Designing an antibody Fv against a colicin immunity protein

This site asks a binder to cover exposed leucines and isoleucines on helices interspersed with charged and polar groups, which are costly to bury without partners. The target is a colicin immunity domain-containing protein from Enterobacterales. All structures and outcomes here are computed predictions, unverified by measurement.

Target sequence: MCSKKVTTELLELIDNLISGNISATKFEDNYIVMWRIYRDFNAQNEIDNNTKIYIDRVFTAVDLYYSDPEIRDEYDFDEDNLLEEIIKIKNGWELLKNNK

Starting Fv: VH: QVQLVQSGAEVKKPGSSVKVSCKASGDSFTLSNYSWVRQAPGQGLEYLGIIILYNGKANYNEKFKGRVTITADKSTSTAYMELSSLRSEDTAVYYCARQRVVEPKNSENGNVWGQGTMVTVSS VL: DVVMTQSPLSLPVTLGQPASISCRSSQSYVDEYVDTDLYWFQQRPGQSPRRLIYKDTNRDSGVPDRFSGSGSGTDFTLKISRVEAEDVGVYYCMQDVENLQTFGQGTKLEIK

Structure prediction before any mutation:
Amino acid sequence: MCSKKVTTELLELIDNLISGNISATKFEDNYIVMWRIYRDFNAQNEIDNNTKIYIDRVFTAVDLYYSDPEIRDEYDFDEDNLLEEIIKIKNGWELLKNNK
Amino acid sequence: QVQLVQSGAEVKKPGSSVKVSCKASGDSFTLSNYSWVRQAPGQGLEYLGIIILYNGKANYNEKFKGRVTITADKSTSTAYMELSSLRSEDTAVYYCARQRVVEPKNSENGNVWGQGTMVTVSS
Amino acid sequence: DVVMTQSPLSLPVTLGQPASISCRSSQSYVDEYVDTDLYWFQQRPGQSPRRLIYKDTNRDSGVPDRFSGSGSGTDFTLKISRVEAEDVGVYYCMQDVENLQTFGQGTKLEIK
């Protein structure tokens, strides 16, 4: 798997979540797996810095997400917090692309 | 709980247009997508299209592309469907449906339907 | 283009007996990064549709556990373990692929 394909798949996963094409749980599982491959293949070295930051900030948001409310604390994300945060992160990324 | 209230029944002549409204209450409007589905008398459900509130883009059933326009007004939490060049076969009940982008894990339902709007097209 | 085929289109059932409705999609969706979004709806006489099952097997809140969804690939089934009088209505499967929704023709369930 080449680094460009891994990066493309991460970007597509994010878009699928925002569009409602994937559940939060399935997104979480797949994003974490693909992000580790992306890191291990050093795919971040082949993309612009703004896209690297975007991918990494989405990973951070996923790390705060807990689907089971019984294990969440006050700082953890539910499904709506995750979605809202990822939308905010993507909007910031789109603005930075225009100001490059 | 979210509730969808649609505009009232309409009687239209062939060749005219109709715009149906769907007001959402008790919900985070921008975290949902709004679809439009119609049902002709005695017939099944037929998808018209959907608006994705996060980016304001609409997707349409190809059968209706060119005649249907789906929009939303975030300030009033209202989705709209406009169907132009009306024909007698467009006589149907038109439903809006709200779909949460991410299904809730609590006792809420991610999918809620409006009461329907009867549109009658006759000469 | 996805075509959804339901079977049967008419389903008379004796109270207390099981019911089974089949739905077949003309296309298998195999992308691991997109859910196969198969849904089941109930429309009671004179009412708006109501979602029963989402993403193949998940019951919505307030849907009795006598309703279950199953299947994969192109073949899906809605089962009602014991039909009650309130179950009368038309049942639709729907597949959502990248915000293009395709409904089956509907199955009319009646008490015989």

Numbering is sequential along each chain, with no antibody scheme. Each trial is compared with the working design, the best so far, and substitutions carry forward only where stated.

The first trial is heavy-chain Arg100Tyr + light-chain Asp37Thr + light-chain Glu98Asn. Arg100 forms a salt bridge with target Asp80, while Asp37 and Glu98 graze target Gly20 and Asn21, respectively. Predicted target engagement is reduced. No reliable pose emerges, though losing the salt bridge is a plausible cause.

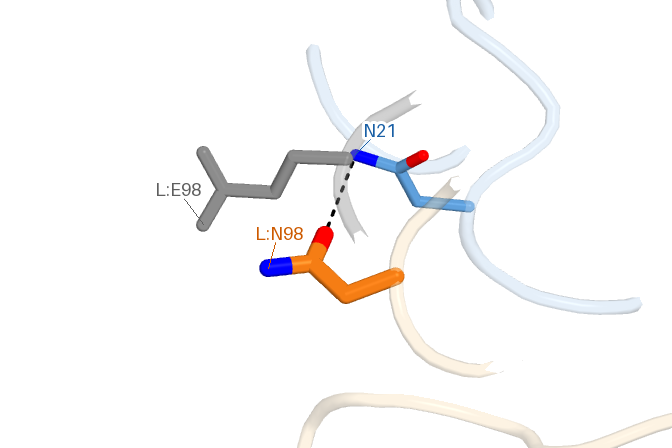
Light-chain Glu98Asn beside target Asn21, with the old side chain gray, the new one orange and the target blue. In every panel, a dashed line is a polar contact in that particular model; the description keeps to bonds found in a majority of the models.

Next is light-chain Tyr33Thr in CDR-L1. The tyrosine lies against target Glu9, Leu13 and Asn30, hydrogen-bonds to Glu9, and has a backbone hydrogen bond with target Asn16. The modelled consequence is roughly preserved binding, and the tyrosine stays. Threonine contacts target Glu12 and Leu13, keeps the backbone bond and adds a hydrogen bond to Asn16, which may offset the missing ring.

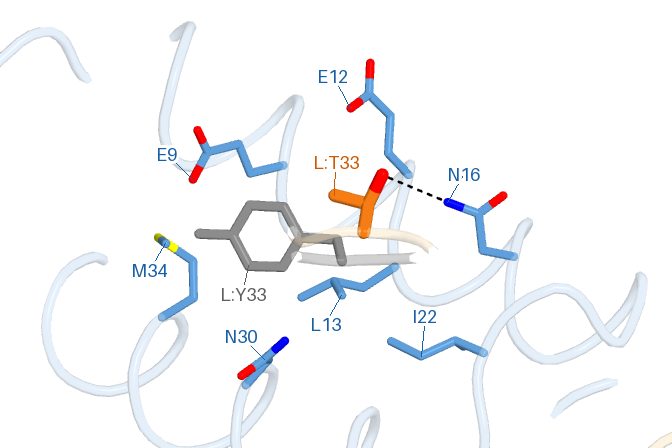
Light-chain Tyr33Thr among target Glu9, Glu12, Leu13, Asn16 and Asn30.

Heavy-chain Val101Leu + light-chain Asn99Thr changes a valine resting on target Ile18 and Leu83 and an asparagine brushing target Ser19 and Asn21. The pair compromises predicted affinity. The pose is uncertain, so crowding by the longer leucine is only a guess.

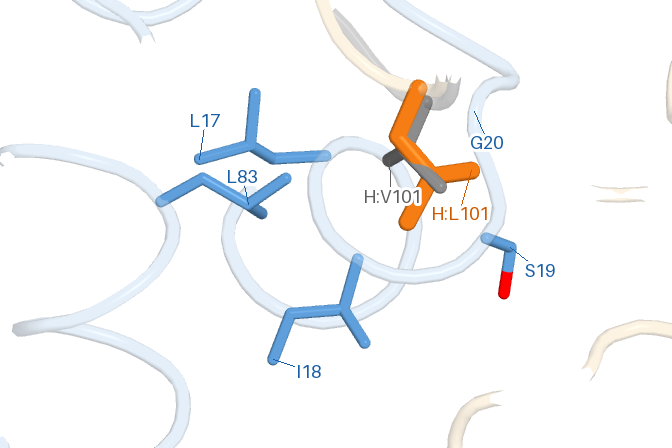
Heavy-chain Val101Leu near target Leu17, Ile18 and Leu83.

Now take heavy-chain Asn33Ser + heavy-chain Val102Leu + light-chain Lys55Arg. Val102 in CDR-H3 sits against target Glu79 and Leu83, while Asn33 only skims target Ser19, and Lys55 target Gly20. Predicted binding is up, and this becomes the working design. Leu102 spans target Leu17 and Leu83, Arg55 reaches target Ser23, and Ser33 makes no lasting contact. Better hydrophobic coverage may help, but no substitution is isolated.

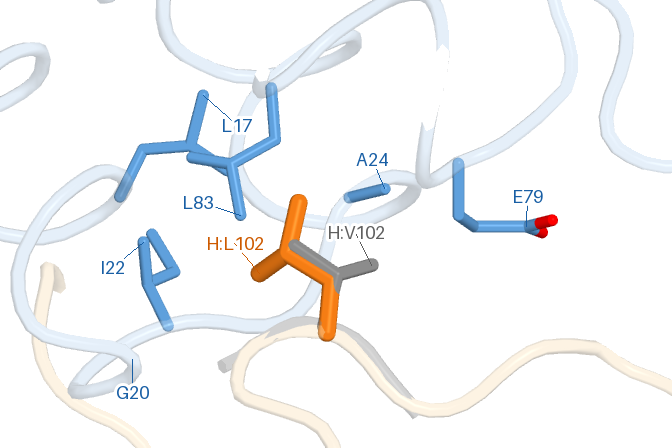
Heavy-chain Val102Leu with target Leu17, Glu79 and Leu83.

The next trial is heavy-chain Tyr54Met + heavy-chain Arg100His + light-chain Asp35Asn. Tyr54 covers target Ile18 and Ile87 and hydrogen-bonds to the Ile18 backbone, and Arg100 pairs with target Asp80. Asp35 bonds to the backbone of target Asn21 and Ser23 and pairs with target Lys26. The combination is expected to weaken binding greatly. It yields no dependable pose, perhaps because both salt bridges and a hydroxyl go at once.

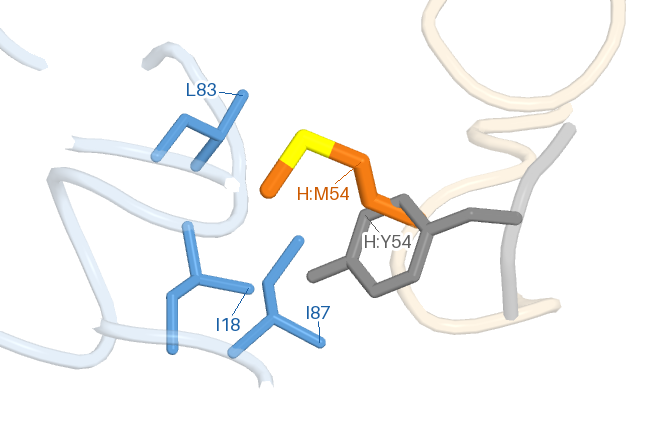
Heavy-chain Tyr54Met, laid onto the earlier pose, with target Ile18, Leu83 and Ile87.

Light-chain Tyr33Gly + Asp35Ala alters the ring lying on target Leu13 and the carboxylate facing target Lys26. My read of the prediction is probably a large loss in affinity. The model cannot settle on a complex, and such small residues likely leave CDR-L1 little to grip with.

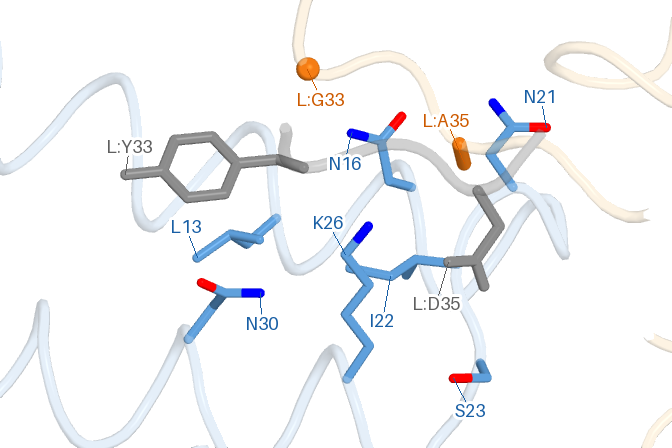
Light-chain Tyr33Gly + Asp35Ala on the earlier pose, near target Leu13, Asn21, Ser23 and Lys26.

Heavy-chain Arg100Leu + heavy-chain Pro104Lys + light-chain Arg55Lys replaces residues contacting target Asp80, Glu79 and Ser23, respectively. Computed engagement is sharply reduced. Placement is unreliable and blame cannot be divided, although leucine cannot supply arginine's salt bridge.

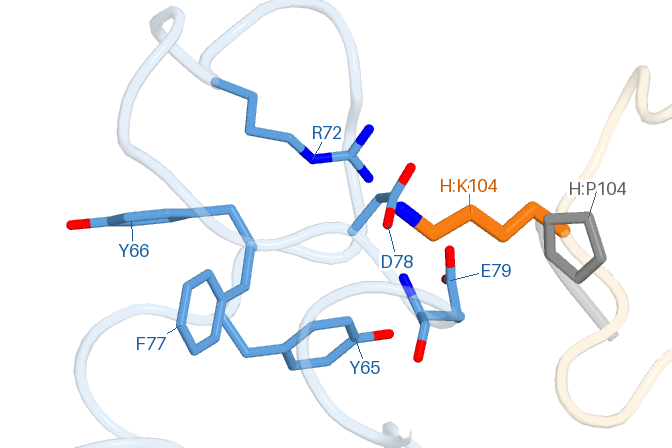
Heavy-chain Pro104Lys on the earlier pose, near target Phe77, Asp78 and Glu79.

Heavy-chain Leu102Ala + light-chain Arg55Lys changes the leucine on target Leu17 and Leu83 and the arginine on target Ser23. The predicted consequence is much weaker binding. There is no trustworthy pose, but alanine is probably too short to cover that patch, and Lys55 may contribute.

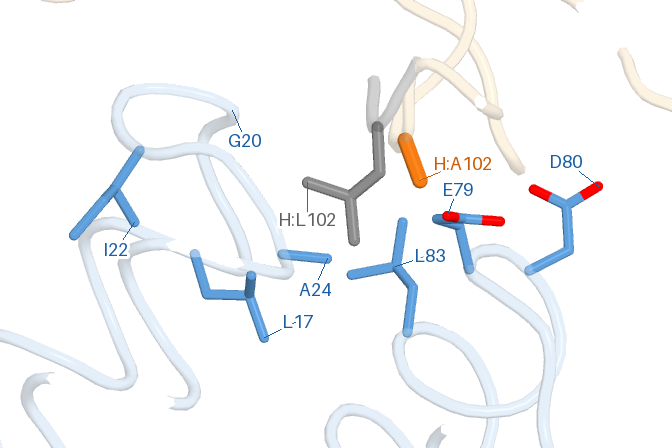
Heavy-chain Leu102Ala on the earlier pose, with target Leu17, Glu79 and Leu83.

Light-chain Glu32Lys reverses a charge that only brushes target Lys26 and Asn30. This substitution severely compromises modelled affinity. No clear pose results, and those faint contacts hardly explain the drop. Repulsion from target Lys26 could, since charges act beyond touching distance.

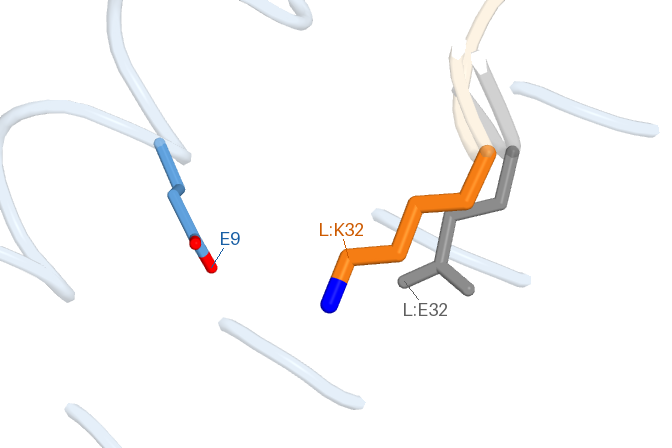
Light-chain Glu32Lys with target Glu9.

In heavy-chain Val101Tyr + heavy-chain Glu103Asp + light-chain Glu32Arg, the old valine rests on target Leu83, Glu103 grazes target Glu79, and Glu32 skims target Lys26 and Asn30. Predicted binding is far down. The geometry is unresolved, but a positive charge at light-chain 32 is again suspect, as is tyrosine's bulk.

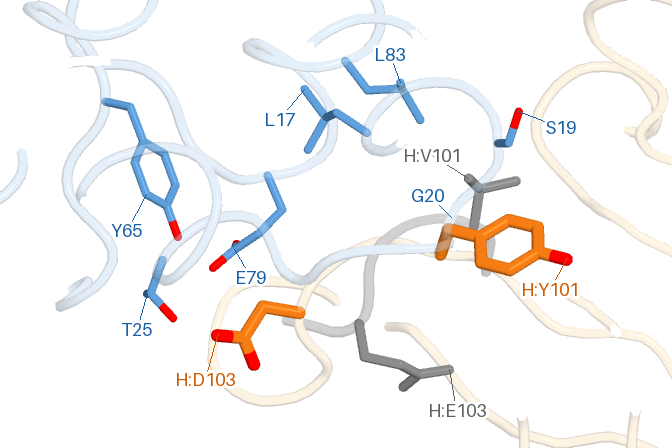
Heavy-chain Val101Tyr + Glu103Asp on the earlier pose, near target Leu17, Glu79 and Leu83.

Heavy-chain Arg100Pro + light-chain Arg55Lys exchanges the partners of target Asp80 and Ser23. The pair is computed to weaken binding greatly. No convincing complex forms. Proline removes the charge and may distort CDR-H3, though its effect cannot be separated from that of Lys55.

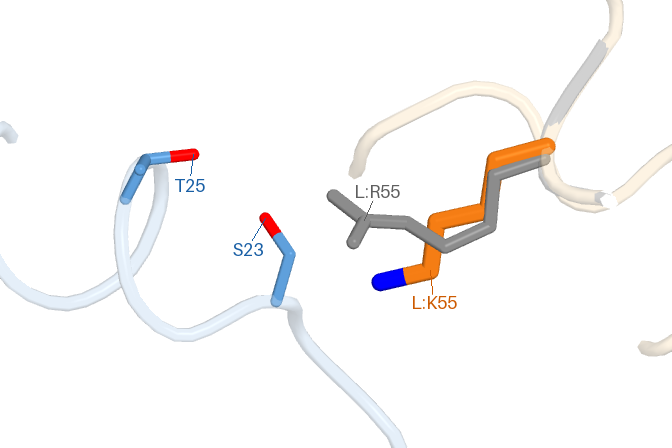
Light-chain Arg55Lys on the earlier pose, beside target Ser23 and Thr25.

Heavy-chain Tyr54Thr replaces the CDR-H2 residue that lies on target Ile18 and Ile87 and bonds to the Ile18 backbone. I read the prediction as a probable large gain in affinity, and this becomes the working design. Threonine keeps those interactions and adds target Leu83, while light-chain Asn99 gains a hydrogen bond to target Asn21. A compact side chain offering both hydroxyl and methyl groups likely lets the Fv seat more closely.

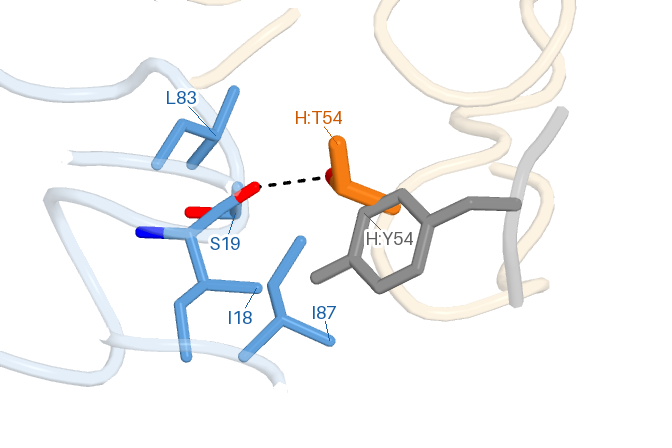
Heavy-chain Tyr54Thr with target Ile18, Ser19, Leu83 and Ile87.

Heavy-chain Leu102Tyr changes a residue now touching target Leu17, Glu79 and Leu83. Modelled engagement is greatly reduced. Tyrosine keeps those neighbors, adds target Ala24 and Leu82, and hydrogen-bonds to target Glu28. However, heavy-chain Thr54 leaves target Leu83, and light-chain Glu32 loses a backbone hydrogen bond with target Asn30. The ring may gain its own contacts by prying others apart.

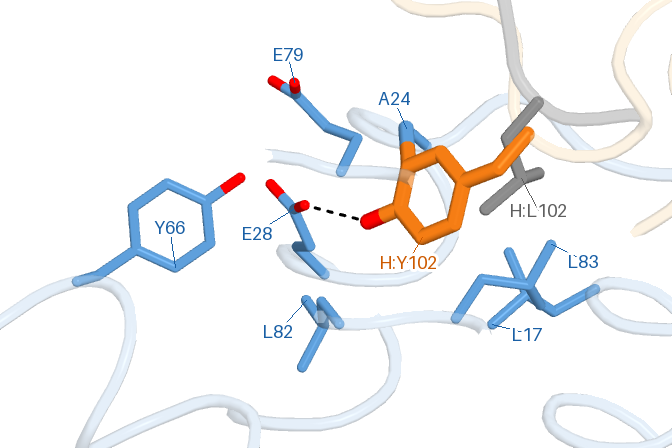
Heavy-chain Leu102Tyr among target Leu17, Ala24, Glu28, Leu82 and Leu83.

Light-chain Asp31Glu lengthens a residue that has a backbone hydrogen bond with target Lys26. The expected consequence is weakened binding. Glu31 holds no steady contact, and light-chain Glu32 and Val34 lose backbone bonds with target Asn30 and Lys26. Since charge is unchanged, loop shape is the likelier cause.

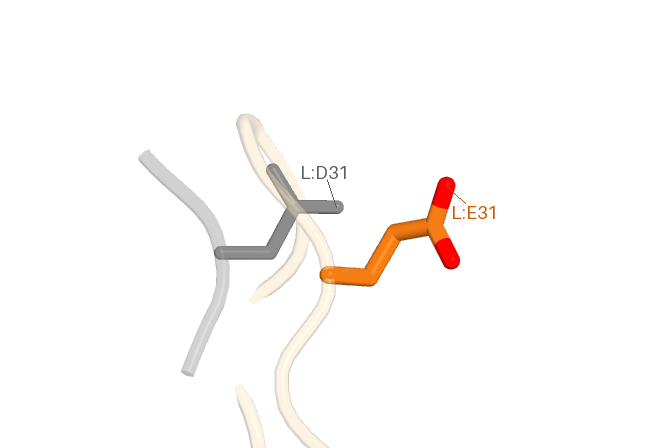
Close-up of light-chain Asp31Glu.

Heavy-chain Pro104Lys + light-chain Glu98Lys changes residues resting on target Glu79 and Asn21, respectively. The pair heavily compromises predicted affinity. Without a credible pose, contacts cannot say which lysine is responsible.

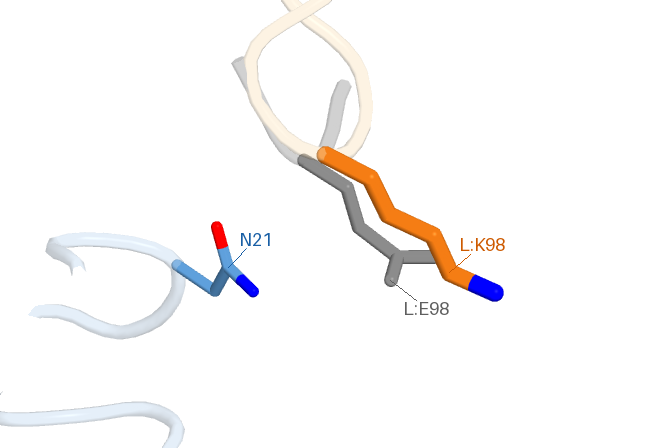
Light-chain Glu98Lys on the earlier pose, beside target Asn21.

Heavy-chain Pro104Lys + light-chain Tyr33Asn changes that same proline on target Glu79 and the tyrosine on target Glu9, Leu13 and Asn30. Computed binding is up, and both enter the working design. Lys104 forms salt bridges with target Asp78 and Asp80, while Asn33 hydrogen-bonds to target Glu9 and Asn30 and still touches Leu13. Either could account for the gain. Lys104 can evidently be accommodated, which casts suspicion on its earlier companions, including light-chain Glu98Lys.

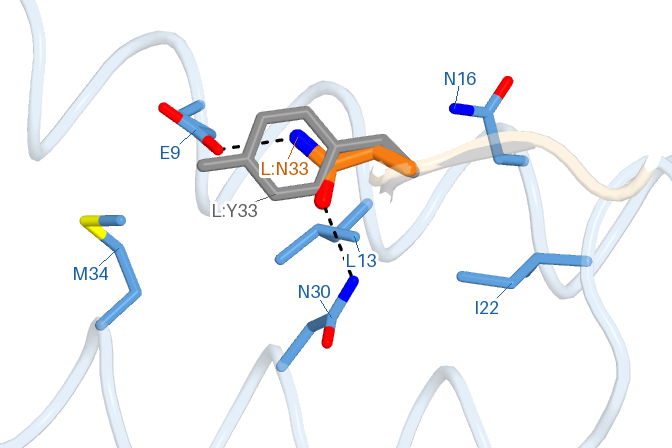
Light-chain Tyr33Asn with target Glu9, Leu13, Asn16 and Asn30.

Light-chain Asn99Tyr replaces a CDR-L3 amide that hydrogen-bonds to target Asn21 and the backbone of target Ser19. It is predicted to weaken binding greatly. The model finds no firm placement, and the ring probably cannot reproduce those close polar contacts.

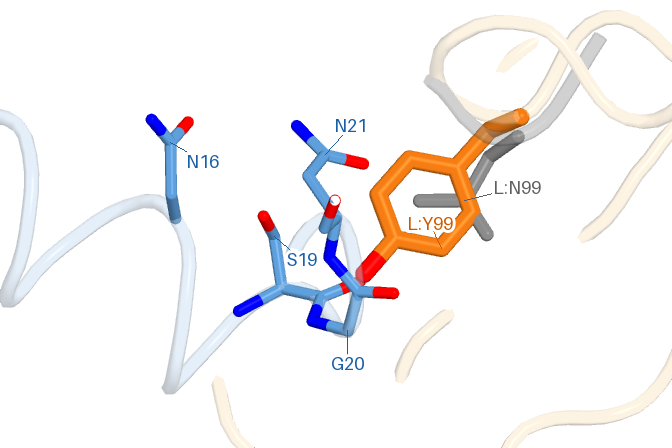
Light-chain Asn99Tyr on the earlier pose, near target Ser19, Gly20 and Asn21.

The best design overall carries heavy-chain Asn33Ser + Tyr54Thr + Val102Leu + Pro104Lys and light-chain Tyr33Asn + Lys55Arg. Its predicted binding is far better than the starting Fv's, with moderate confidence in the interface.

Final Fv: VH: QVQLVQSGAEVKKPGSSVKVSCKASGDSFTLSSYSWVRQAPGQGLEYLGIIILTNGKANYNEKFKGRVTITADKSTSTAYMELSSLRSEDTAVYYCARQRVLEKKNSENGNVWGQGTMVTVSS VL: DVVMTQSPLSLPVTLGQPASISCRSSQSYVDENVDTDLYWFQQRPGQSPRRLIYRDTNRDSGVPDRFSGSGSGTDFTLKISRVEAEDVGVYYCMQDVENLQTFGQGTKLEIK

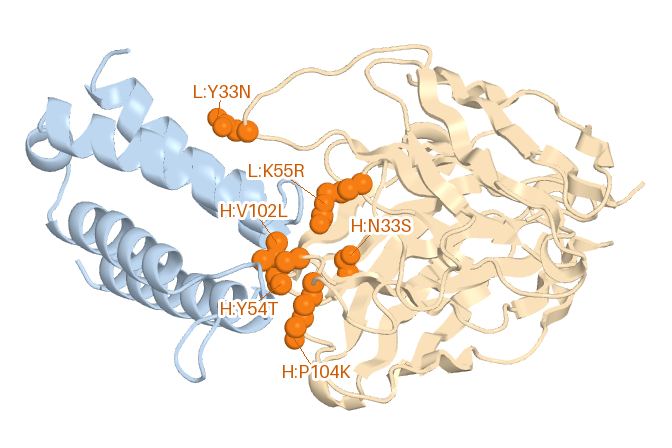
The final complex, with the target pale blue, the binder pale orange and side chains that differ from the start as orange spheres.

The predictions favor compact side chains over target Leu17, Ile18, Leu83 and Ile87, supplied by heavy-chain Leu31, Thr54, Val101 and Leu102. Threonine at 54 has the clearest individual support. Beside that patch, they favor positive heavy-chain Arg100 and Lys104 facing the acidic stretch from target Asp78 to Asp80, although neither position is tested alone.

On the light chain, they favor acidic Asp31, Glu32 and Asp35 around target Lys26, and a small amide at 99 for target Ser19 and Asn21. Light-chain 33 accepts a small polar residue in place of a ring, and light-chain Arg55 and Glu98 seem worth keeping, on evidence from combinations only. The clearest things to avoid are tyrosine at heavy-chain 102 or light-chain 99, positive charge at light-chain 32, and a longer acid at light-chain 31.